# Changing a minibinder against an SGNH hydrolase-type esterase

The target was the SGNH hydrolase-type esterase domain-containing protein from Intestinibaculum porci.

Target sequence: MNKTIFFGDSIIEFFPLDYFFKEAINRGYAGYTTLELKAFIPDVIRQKPKRLIYLAGTNDFNEYNKRLPLAIATTIQETLAMIQKACPDCDIILCSLLPCDHTHIDMHTMNRGIRTNEMIQALNTLLSQLPYHYLDLFSLFYDGQVARRYYVDSLHVNEEGYALIAEKIKEALISY

Starting binder: MKRRELSEEELERLLREEEERQQRARAERGLPPYPLDENGHLVPPDPEYRRSLYRYVYRLLVRD

Co-folded model of the target and the binder:
Amino acid sequence: MNKTIFFGDSIIEFFPLDYFFKEAINRGYAGYTTLELKAFIPDVIRQKPKRLIYLAGTNDFNEYNKRLPLAIATTIQETLAMIQKACPDCDIILCSLLPCDHTHIDMHTMNRGIRTNEMIQALNTLLSQLPYHYLDLFSLFYDGQVARRYYVDSLHVNEEGYALIAEKIKEALISY
Amino acid sequence: MKRRELSEEELERLLREEEERQQRARAERGLPPYPLDENGHLVPPDPEYRRSLYRYVYRLLVRD
């Protein structure tokens, strides 16, 4: 029917899609960089999605990767271009990254590499310039400081945080 | 001017070429190849290991 693919990293993988969406397919890959996600572009295309929701990039900044915003945005652009070429009728929504909350001291903070909210904002600015429907999720959790009540660790949001994200995605899908 | 749609055969060939490219890139990083499913498509390595690594975060998101 009208397949909607959610493609990304842990933010997508842990998204309780069944609560919020009909016929949503979760293609989240916890811990993956945008480069690693490219291996699964064929799986996404084979699903023949009518809609694609993309959210990834936070792991690219970490201690093991330290990729700069332009490199990450380029990888995302290549990914979405390949999917759009193979699925010309697919409606693509490119989500911003969420802010990180490094006041939580956990493994993600300890291995953050070059990840800061300034770096995330720089990447989000580049993503907003790509030729896809951009969805600002960052502002749901940041107004000069992180809305910590939604965070369960330095990177991931709780169920209330996902309810906010789901509301924004539903609005974007209607207006698309 | 609109591009013509790829036939299913043309599309599948391009996807297999991309999967081969990704296996080569993985080998160049010195990593084991991605496992394959019964149709020969790439799957993530060791899903049980990956789940155990993120089990703590998963429990917080799903609650109790």

All structures and outcomes here were computed, and none was tested in an experiment.

## E12Y/E19D/Y34P

In the binder's first helix, E12 and E19 formed salt bridges with target R46, and E19 also touched target P42. Binder Y34, in a loop, lay against target A39 and F40. The mutant E12Y/E19D/Y34P was predicted to bind far worse than the starting design.

It could not be placed reliably on the target. Removing one charge, shortening another side chain and losing an aromatic ring may each have contributed.

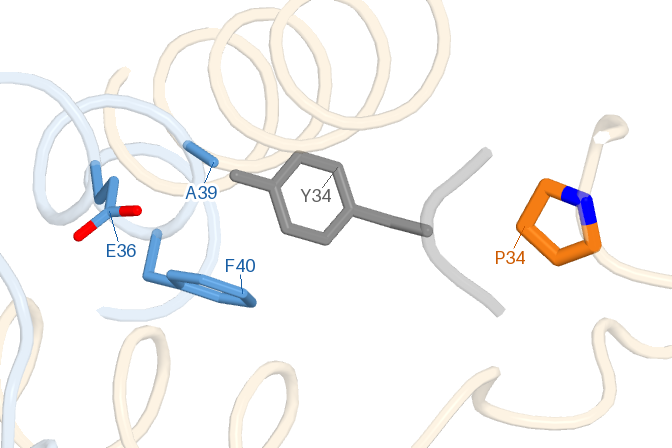
Y34P overlaid on the starting pose, with the old side chain in gray, the new one in orange and target E36, A39 and F40 in blue. These views use one predicted model apiece and draw its polar contacts as dashes; the description keeps to bonds found in a majority of the models.

## E8T/L15H/E18P

Along the same helix, binder E8 paired with target K48, L15 nestled against target P42, I45 and R46, and E18 met target P42 and M82. The predicted effect of E8T/L15H/E18P was strongly negative.

No trustworthy binding mode emerged. Histidine is a polar substitute for leucine, and a mid-helix proline probably disturbed the backbone supporting these contacts.

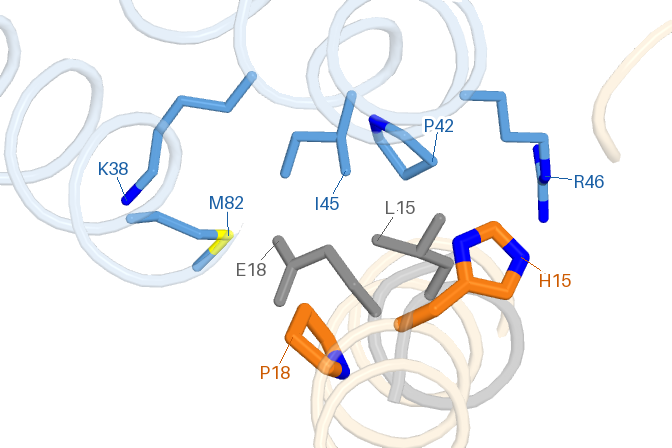
L15H and E18P overlaid on the starting pose, near target P42, I45, R46 and M82.

## Q22D/P45W

Binder Q22, in the first helix, rested on target K38 and A39, while loop residue P45 grazed target Y32. Q22D/P45W was expected to reduce affinity sharply.

The mutant's position was uncertain. Aspartate is shorter than glutamine and less comfortable in a helix, and tryptophan may have been too bulky for the loop.

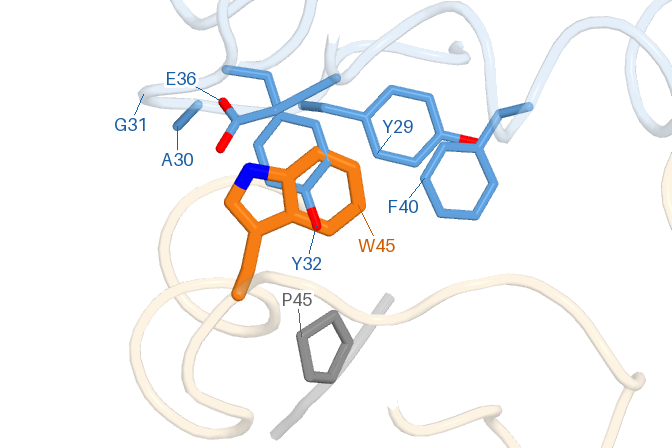
P45W overlaid on the starting pose, near target Y29, Y32, E36 and F40.

## Q22F/V43I/L60Y

This mutant changed binder Q22, beside target K38 and A39, along with loop residue V43, which brushed target F40, and third-helix L60, which touched target V152. Predicted binding was about the same, and the starting design remained the incumbent.

The binder adopted a different pose, with F22 against target Y32, E36, A39 and F40. Binder I43 still only brushed target F40, and Y60 had no lasting partner. The new aromatic packing may have offset losses elsewhere.

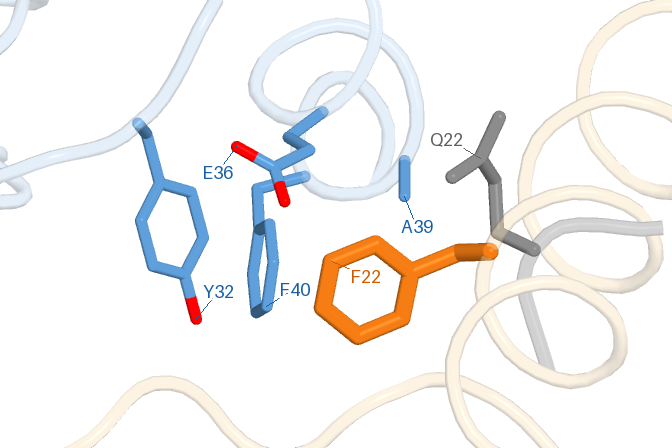
Q22F near target Y32, E36, A39 and F40, with the old binder overlaid on the new pose.

## E18V/Q22W/Y34K

Binder E18 contacted target P42 and M82, Q22 contacted target K38 and A39, and Y34 covered target A39 and F40. With E18V/Q22W/Y34K, the design was predicted to bind much worse.

There was no dependable pose to inspect. Lysine plausibly suited the nonpolar surface under binder position 34 poorly, though the other changes could also have mattered.

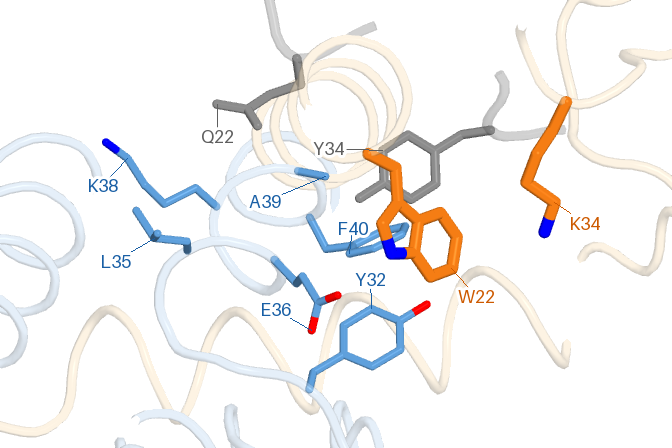
Q22W and Y34K overlaid on the starting pose, near target Y32, K38, A39 and F40.

## Q22K/Y54R/V57W

Binder Q22 sat by target K38 and A39. Second-helix Y54 touched target F14, A30, G31 and H108, and third-helix V57 touched target F14 and H156. Q22K/Y54R/V57W had a large negative predicted effect.

The complex was too uncertain to give contacts. Repulsion between the new lysine and target K38 is one possible cause, and loss of the tyrosine's packing is another.

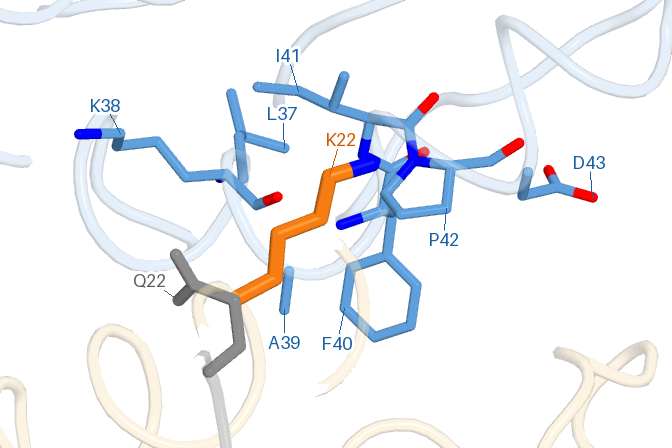
Q22K overlaid on the starting pose, near target K38, A39, P42 and D43.

## E18S/L42I/L60M

Here the changes fell on binder E18, next to target P42 and M82, loop residue L42, next to target A39, and L60, next to target V152. A steep drop in affinity was predicted.

The mutant found no convincing placement. Serine may have been too short to preserve the glutamate's packing, but the milder-looking leucine replacements cannot be ruled out.

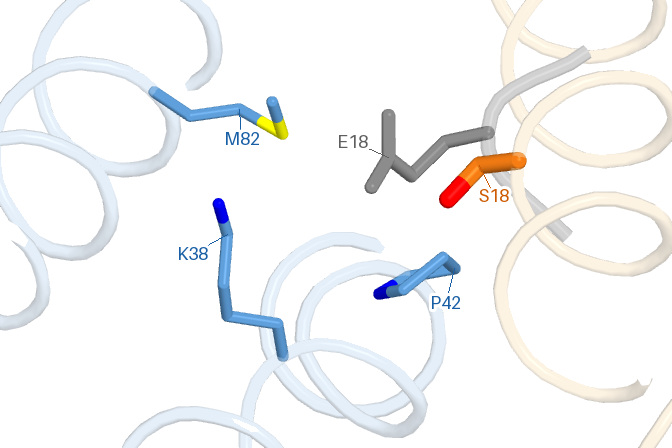
E18S overlaid on the starting pose, near target K38, P42 and M82.

## Y34F/P45H/D46P

In the binder's long loop, Y34 lay on target A39 and F40, P45 grazed target Y32, and D46 had no regular partner. Y34F/P45H/D46P was predicted to bind far better and became the incumbent.

The pose shifted. Binder F34 now touched target Y32, E36, A39 and F40, while H45 hydrogen-bonded to target Y32 through both backbone and side chain. Binder P46 made no lasting contact but may have stiffened the loop. Elsewhere, binder R26 gained a salt bridge with target E36, P44 reached target Y32 and R50 reached target Y29, while binder Y54 left target F14, A30 and G31.

A closer fit around target Y32, whose ring and hydroxyl invite both packing and hydrogen bonds, probably helped. No single change can be credited.

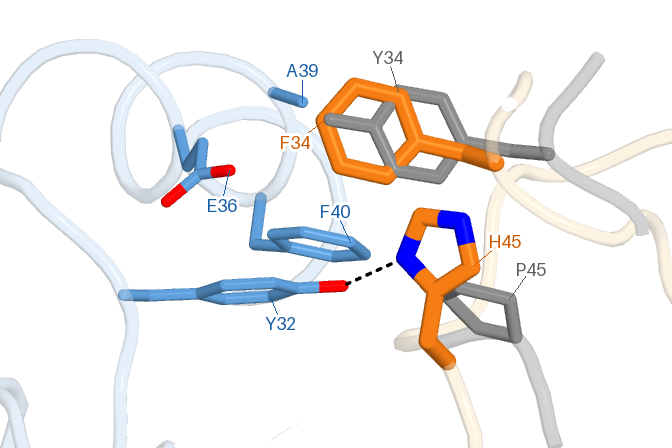
Y34F and P45H with target Y32, E36, A39 and F40.

## H45P/Y56F

In the new incumbent, binder H45 hydrogen-bonded to target Y32, and loop residue Y56 leaned on target Y64. H45P/Y56F was expected to reduce affinity greatly.

No reliable pose was found. Proline has neither a backbone NH nor a polar side chain, so restoring it likely weakened the hold on target Y32, although the tyrosine's hydroxyl was removed at the same time.

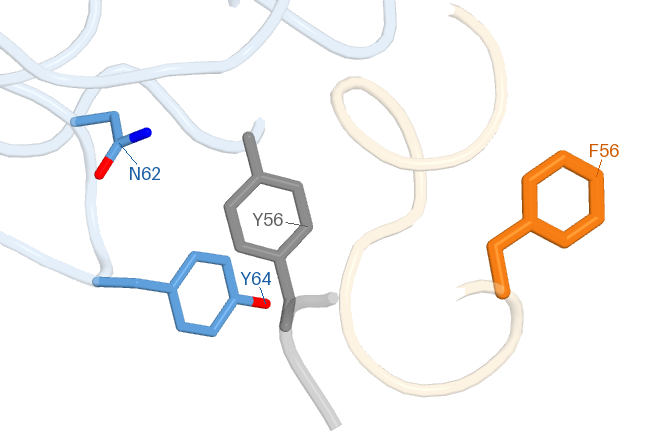
Y56F overlaid on the incumbent's pose, near target N62 and Y64.

## R16Q/F34L

Binder R16, in the first helix, only skimmed target R46, whereas F34 spanned target Y32, E36, A39 and F40. For R16Q/F34L, the predicted effect was strongly negative.

Binder Q16 kept the glancing contact, but L34 reached only target F40. In the shifted pose, binder R26 lost target E36 and P44 lost target Y29 and Y32, though binder Y54 and R55 gained contacts. Leucine probably could not cover this patch as a flat ring did.

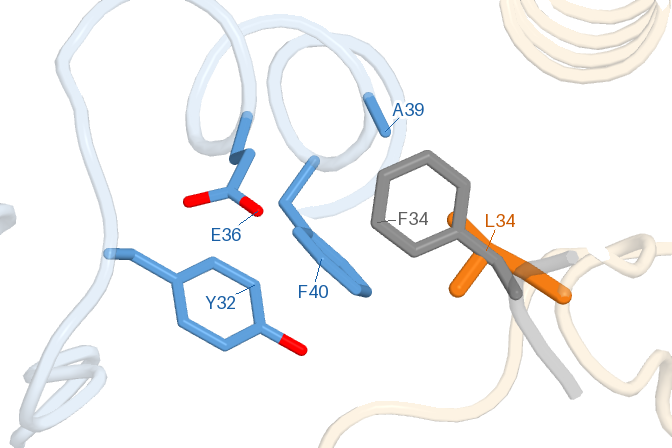
F34L with target Y32, E36, A39 and F40.

## H41N/V43I

Within the binder's loop, H41 rested against target R46 and V43 lightly touched target F40. The mutant H41N/V43I was predicted to bind much worse.

Its placement was unresolved. V43I had appeared in a neutral mutant, which casts suspicion on losing the histidine ring, but that earlier sequence and pose were different.

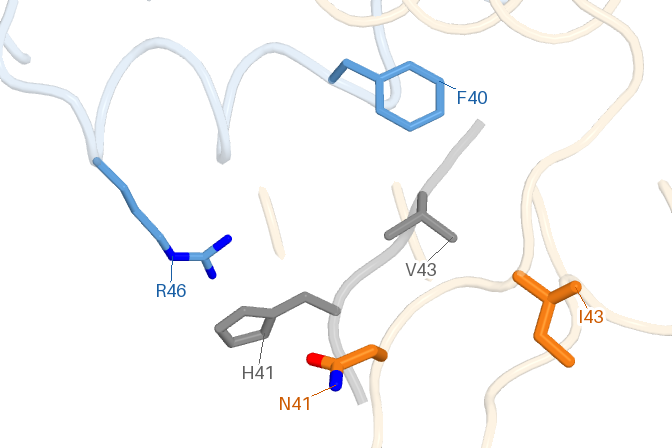
H41N and V43I overlaid on the incumbent's pose, near target F40 and R46.

## E19P/R50L

Binder E19 touched target P42 and paired with target R46. Second-helix R50 formed a salt bridge with target E13, lay against target Y29 and Y32, and hydrogen-bonded to the backbone of target A30. E19P/R50L was expected to reduce affinity severely.

No credible complex resulted. Neither replacement can form a salt bridge, and proline may also have bent the first helix.

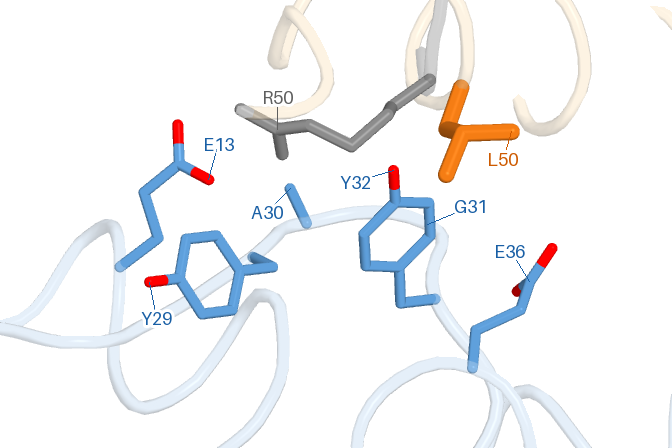
R50L overlaid on the incumbent's pose, near target E13, Y29, A30 and Y32.

## E8V/R16W/H45I

Binder E8 paired with target K48, R16 skimmed target R46, and H45 hydrogen-bonded to target Y32. Replacing them with E8V/R16W/H45I gave a large negative predicted effect.

The binder took a different pose, in which V8 touched target I105 and neither W16 nor I45 held a consistent contact. Trading polar groups for hydrophobic ones may have removed the interactions that set its orientation.

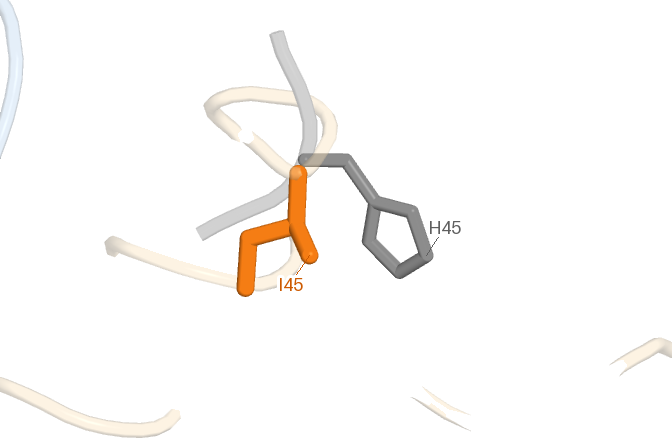
H45I, with the old binder overlaid on the new pose and no target residue near enough to draw.

## E12D/R55Y

Binder E12 formed a salt bridge with target R46. Second-helix R55 formed another with target E36 and hydrogen-bonded to the backbone of target G31. E12D/R55Y was predicted to bind far worse.

Binder D12 scarcely reached target R46, and Y55 only grazed target A30. As the pose shifted, binder R50 lost its contacts with target Y29, A30 and Y32. Aspartate kept the charge but apparently lacked the reach, while tyrosine could not replace arginine's charge.

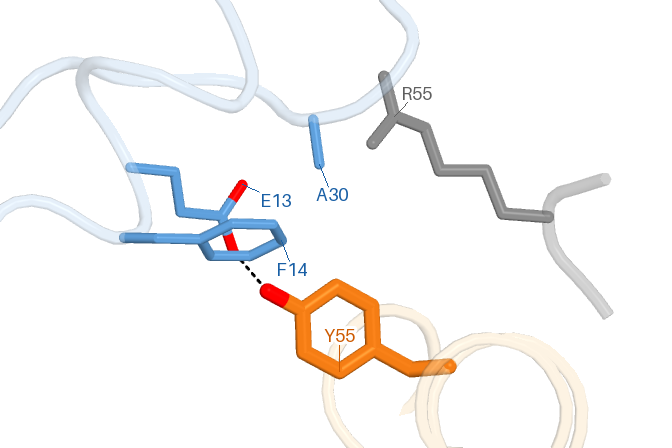
R55Y near target E13, F14 and A30, with the old binder overlaid on the new pose.

## E12R/R16H/R50P

Binder E12 paired with target R46, R16 lay just within reach of it, and R50 engaged target E13, Y29, A30 and Y32. The predicted effect of E12R/R16H/R50P was heavily negative.

The pose could not be trusted. Likely causes include one arginine facing another where a salt bridge had been, and a proline that removed the charge facing target E13.

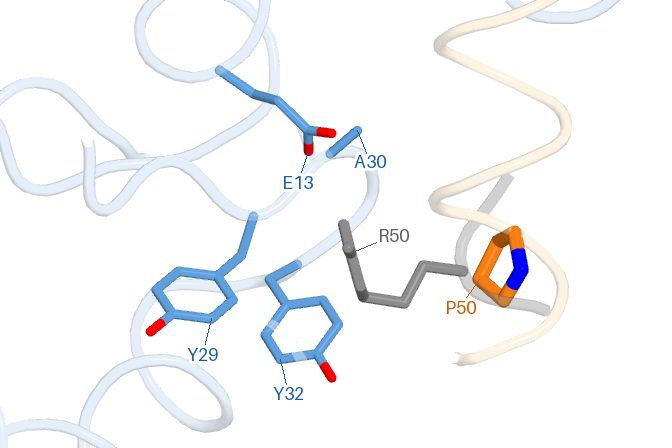
R50P with target E13, Y29, A30 and Y32.

## R26M/Y56G

Binder R26, in the first helix, formed a salt bridge with target E36, and Y56 leaned on target Y64. R26M/Y56G was expected to enhance affinity and became the incumbent.

Binder M26 lay against target E36, while G56 hardly touched target Y64. Binder R29 regained the salt bridge with target E36 that it had in the starting design and also met target L35, and binder Y54 returned to target G31. Binder R50, R51 and R55 lost contacts with target Y29, F14 and E36, respectively.

Methionine may have let binder R29 take over the charge pairing, and glycine may have eased a turn, but their effects were not separated.

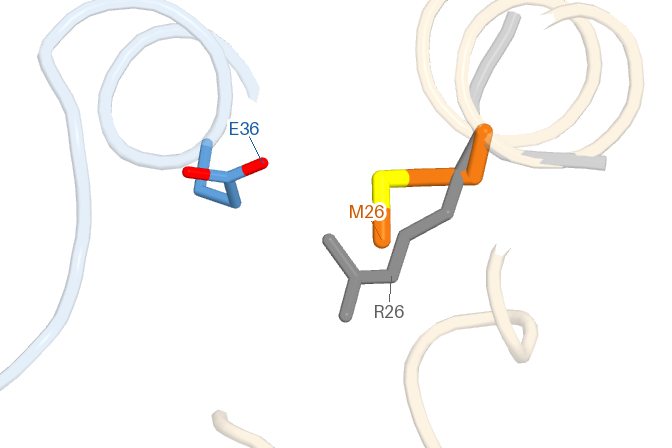
R26M with target E36.

## E12D/F34E/Y54F

Binder E12 still paired with target R46, F34 covered target Y32, E36, A39 and F40, and Y54 touched target G31 and H108. With E12D/F34E/Y54F, much worse binding was predicted.

No clear binding mode appeared. Glutamate probably fitted poorly on a largely nonpolar patch beside target E36, and the shortened acid may again have fallen short of target R46.

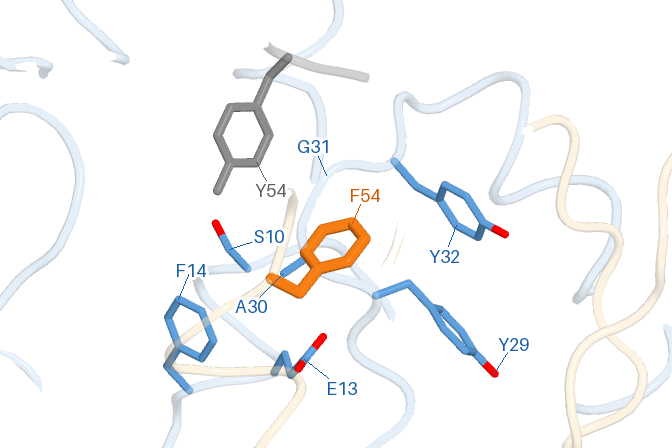
Y54F overlaid on the incumbent's pose, near target E13, F14, A30 and G31.

## H45D/R50M/R55H

Binder H45 hydrogen-bonded to target Y32, and R50 engaged target E13, A30 and Y32. Binder R55 now touched target M107 and made a backbone hydrogen bond to target Y64. H45D/R50M/R55H was expected to reduce affinity sharply.

The mutant had no dependable placement. Removing two arginines and adding an acid may have been unfavorable near target E13 and E36.

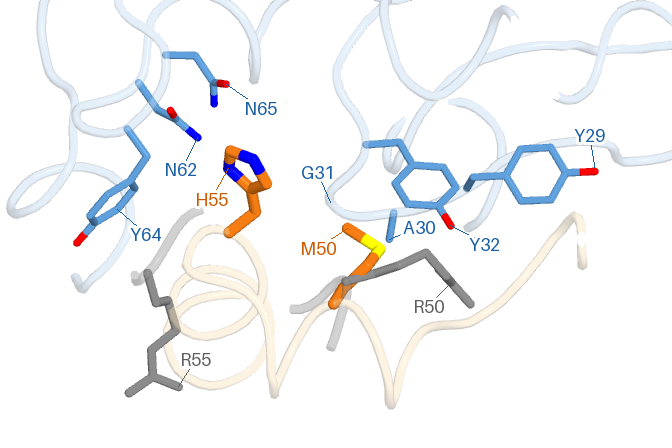
R55H and R50M overlaid on the incumbent's pose, near target Y29, A30, Y32 and Y64.

## The resulting design

The best design was R26M/Y34F/P45H/D46P/Y56G. It had a confidently modelled interface and was predicted to bind far better than the start.

Final binder: MKRRELSEEELERLLREEEERQQRAMAERGLPPFPLDENGHLVPHPPEYRRSLYRGVYRLLVRD

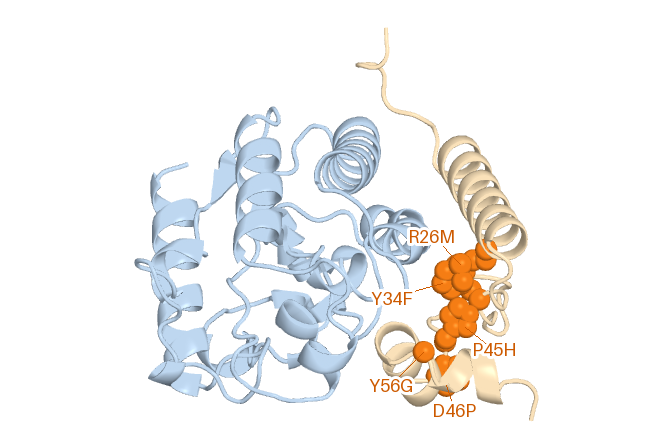
The final complex, with the target in pale blue, the binder in pale orange and the changed side chains as orange spheres.

## What this target wants from a binder

The predictions favored a loop fitted around target Y32 and F40. That meant phenylalanine at binder position 34, proline at 44 for packing, and a hydrogen-bonding histidine at 45, followed by proline. Just beyond, arginine at binder position 50 suited target E13 and the backbone of target A30.

Along the binder's first helix, they favored glutamates at 8, 12 and 19 to reach target K48 and R46, and leucine at 15 against target P42 and I45. Binder E18, Q22 and H41 added packing nearby. Target E36 was well served by methionine at binder position 26 with arginine at 29. Binder position 56 did not need its ring in that setting.

The predictions argued against prolines in the contacting helices, shortened or reversed charges opposite target R46, nonaromatic residues at binder position 34, and replacement of binder H45 or R50. Because every mutant combined changes, these preferences for individual positions remain inferences.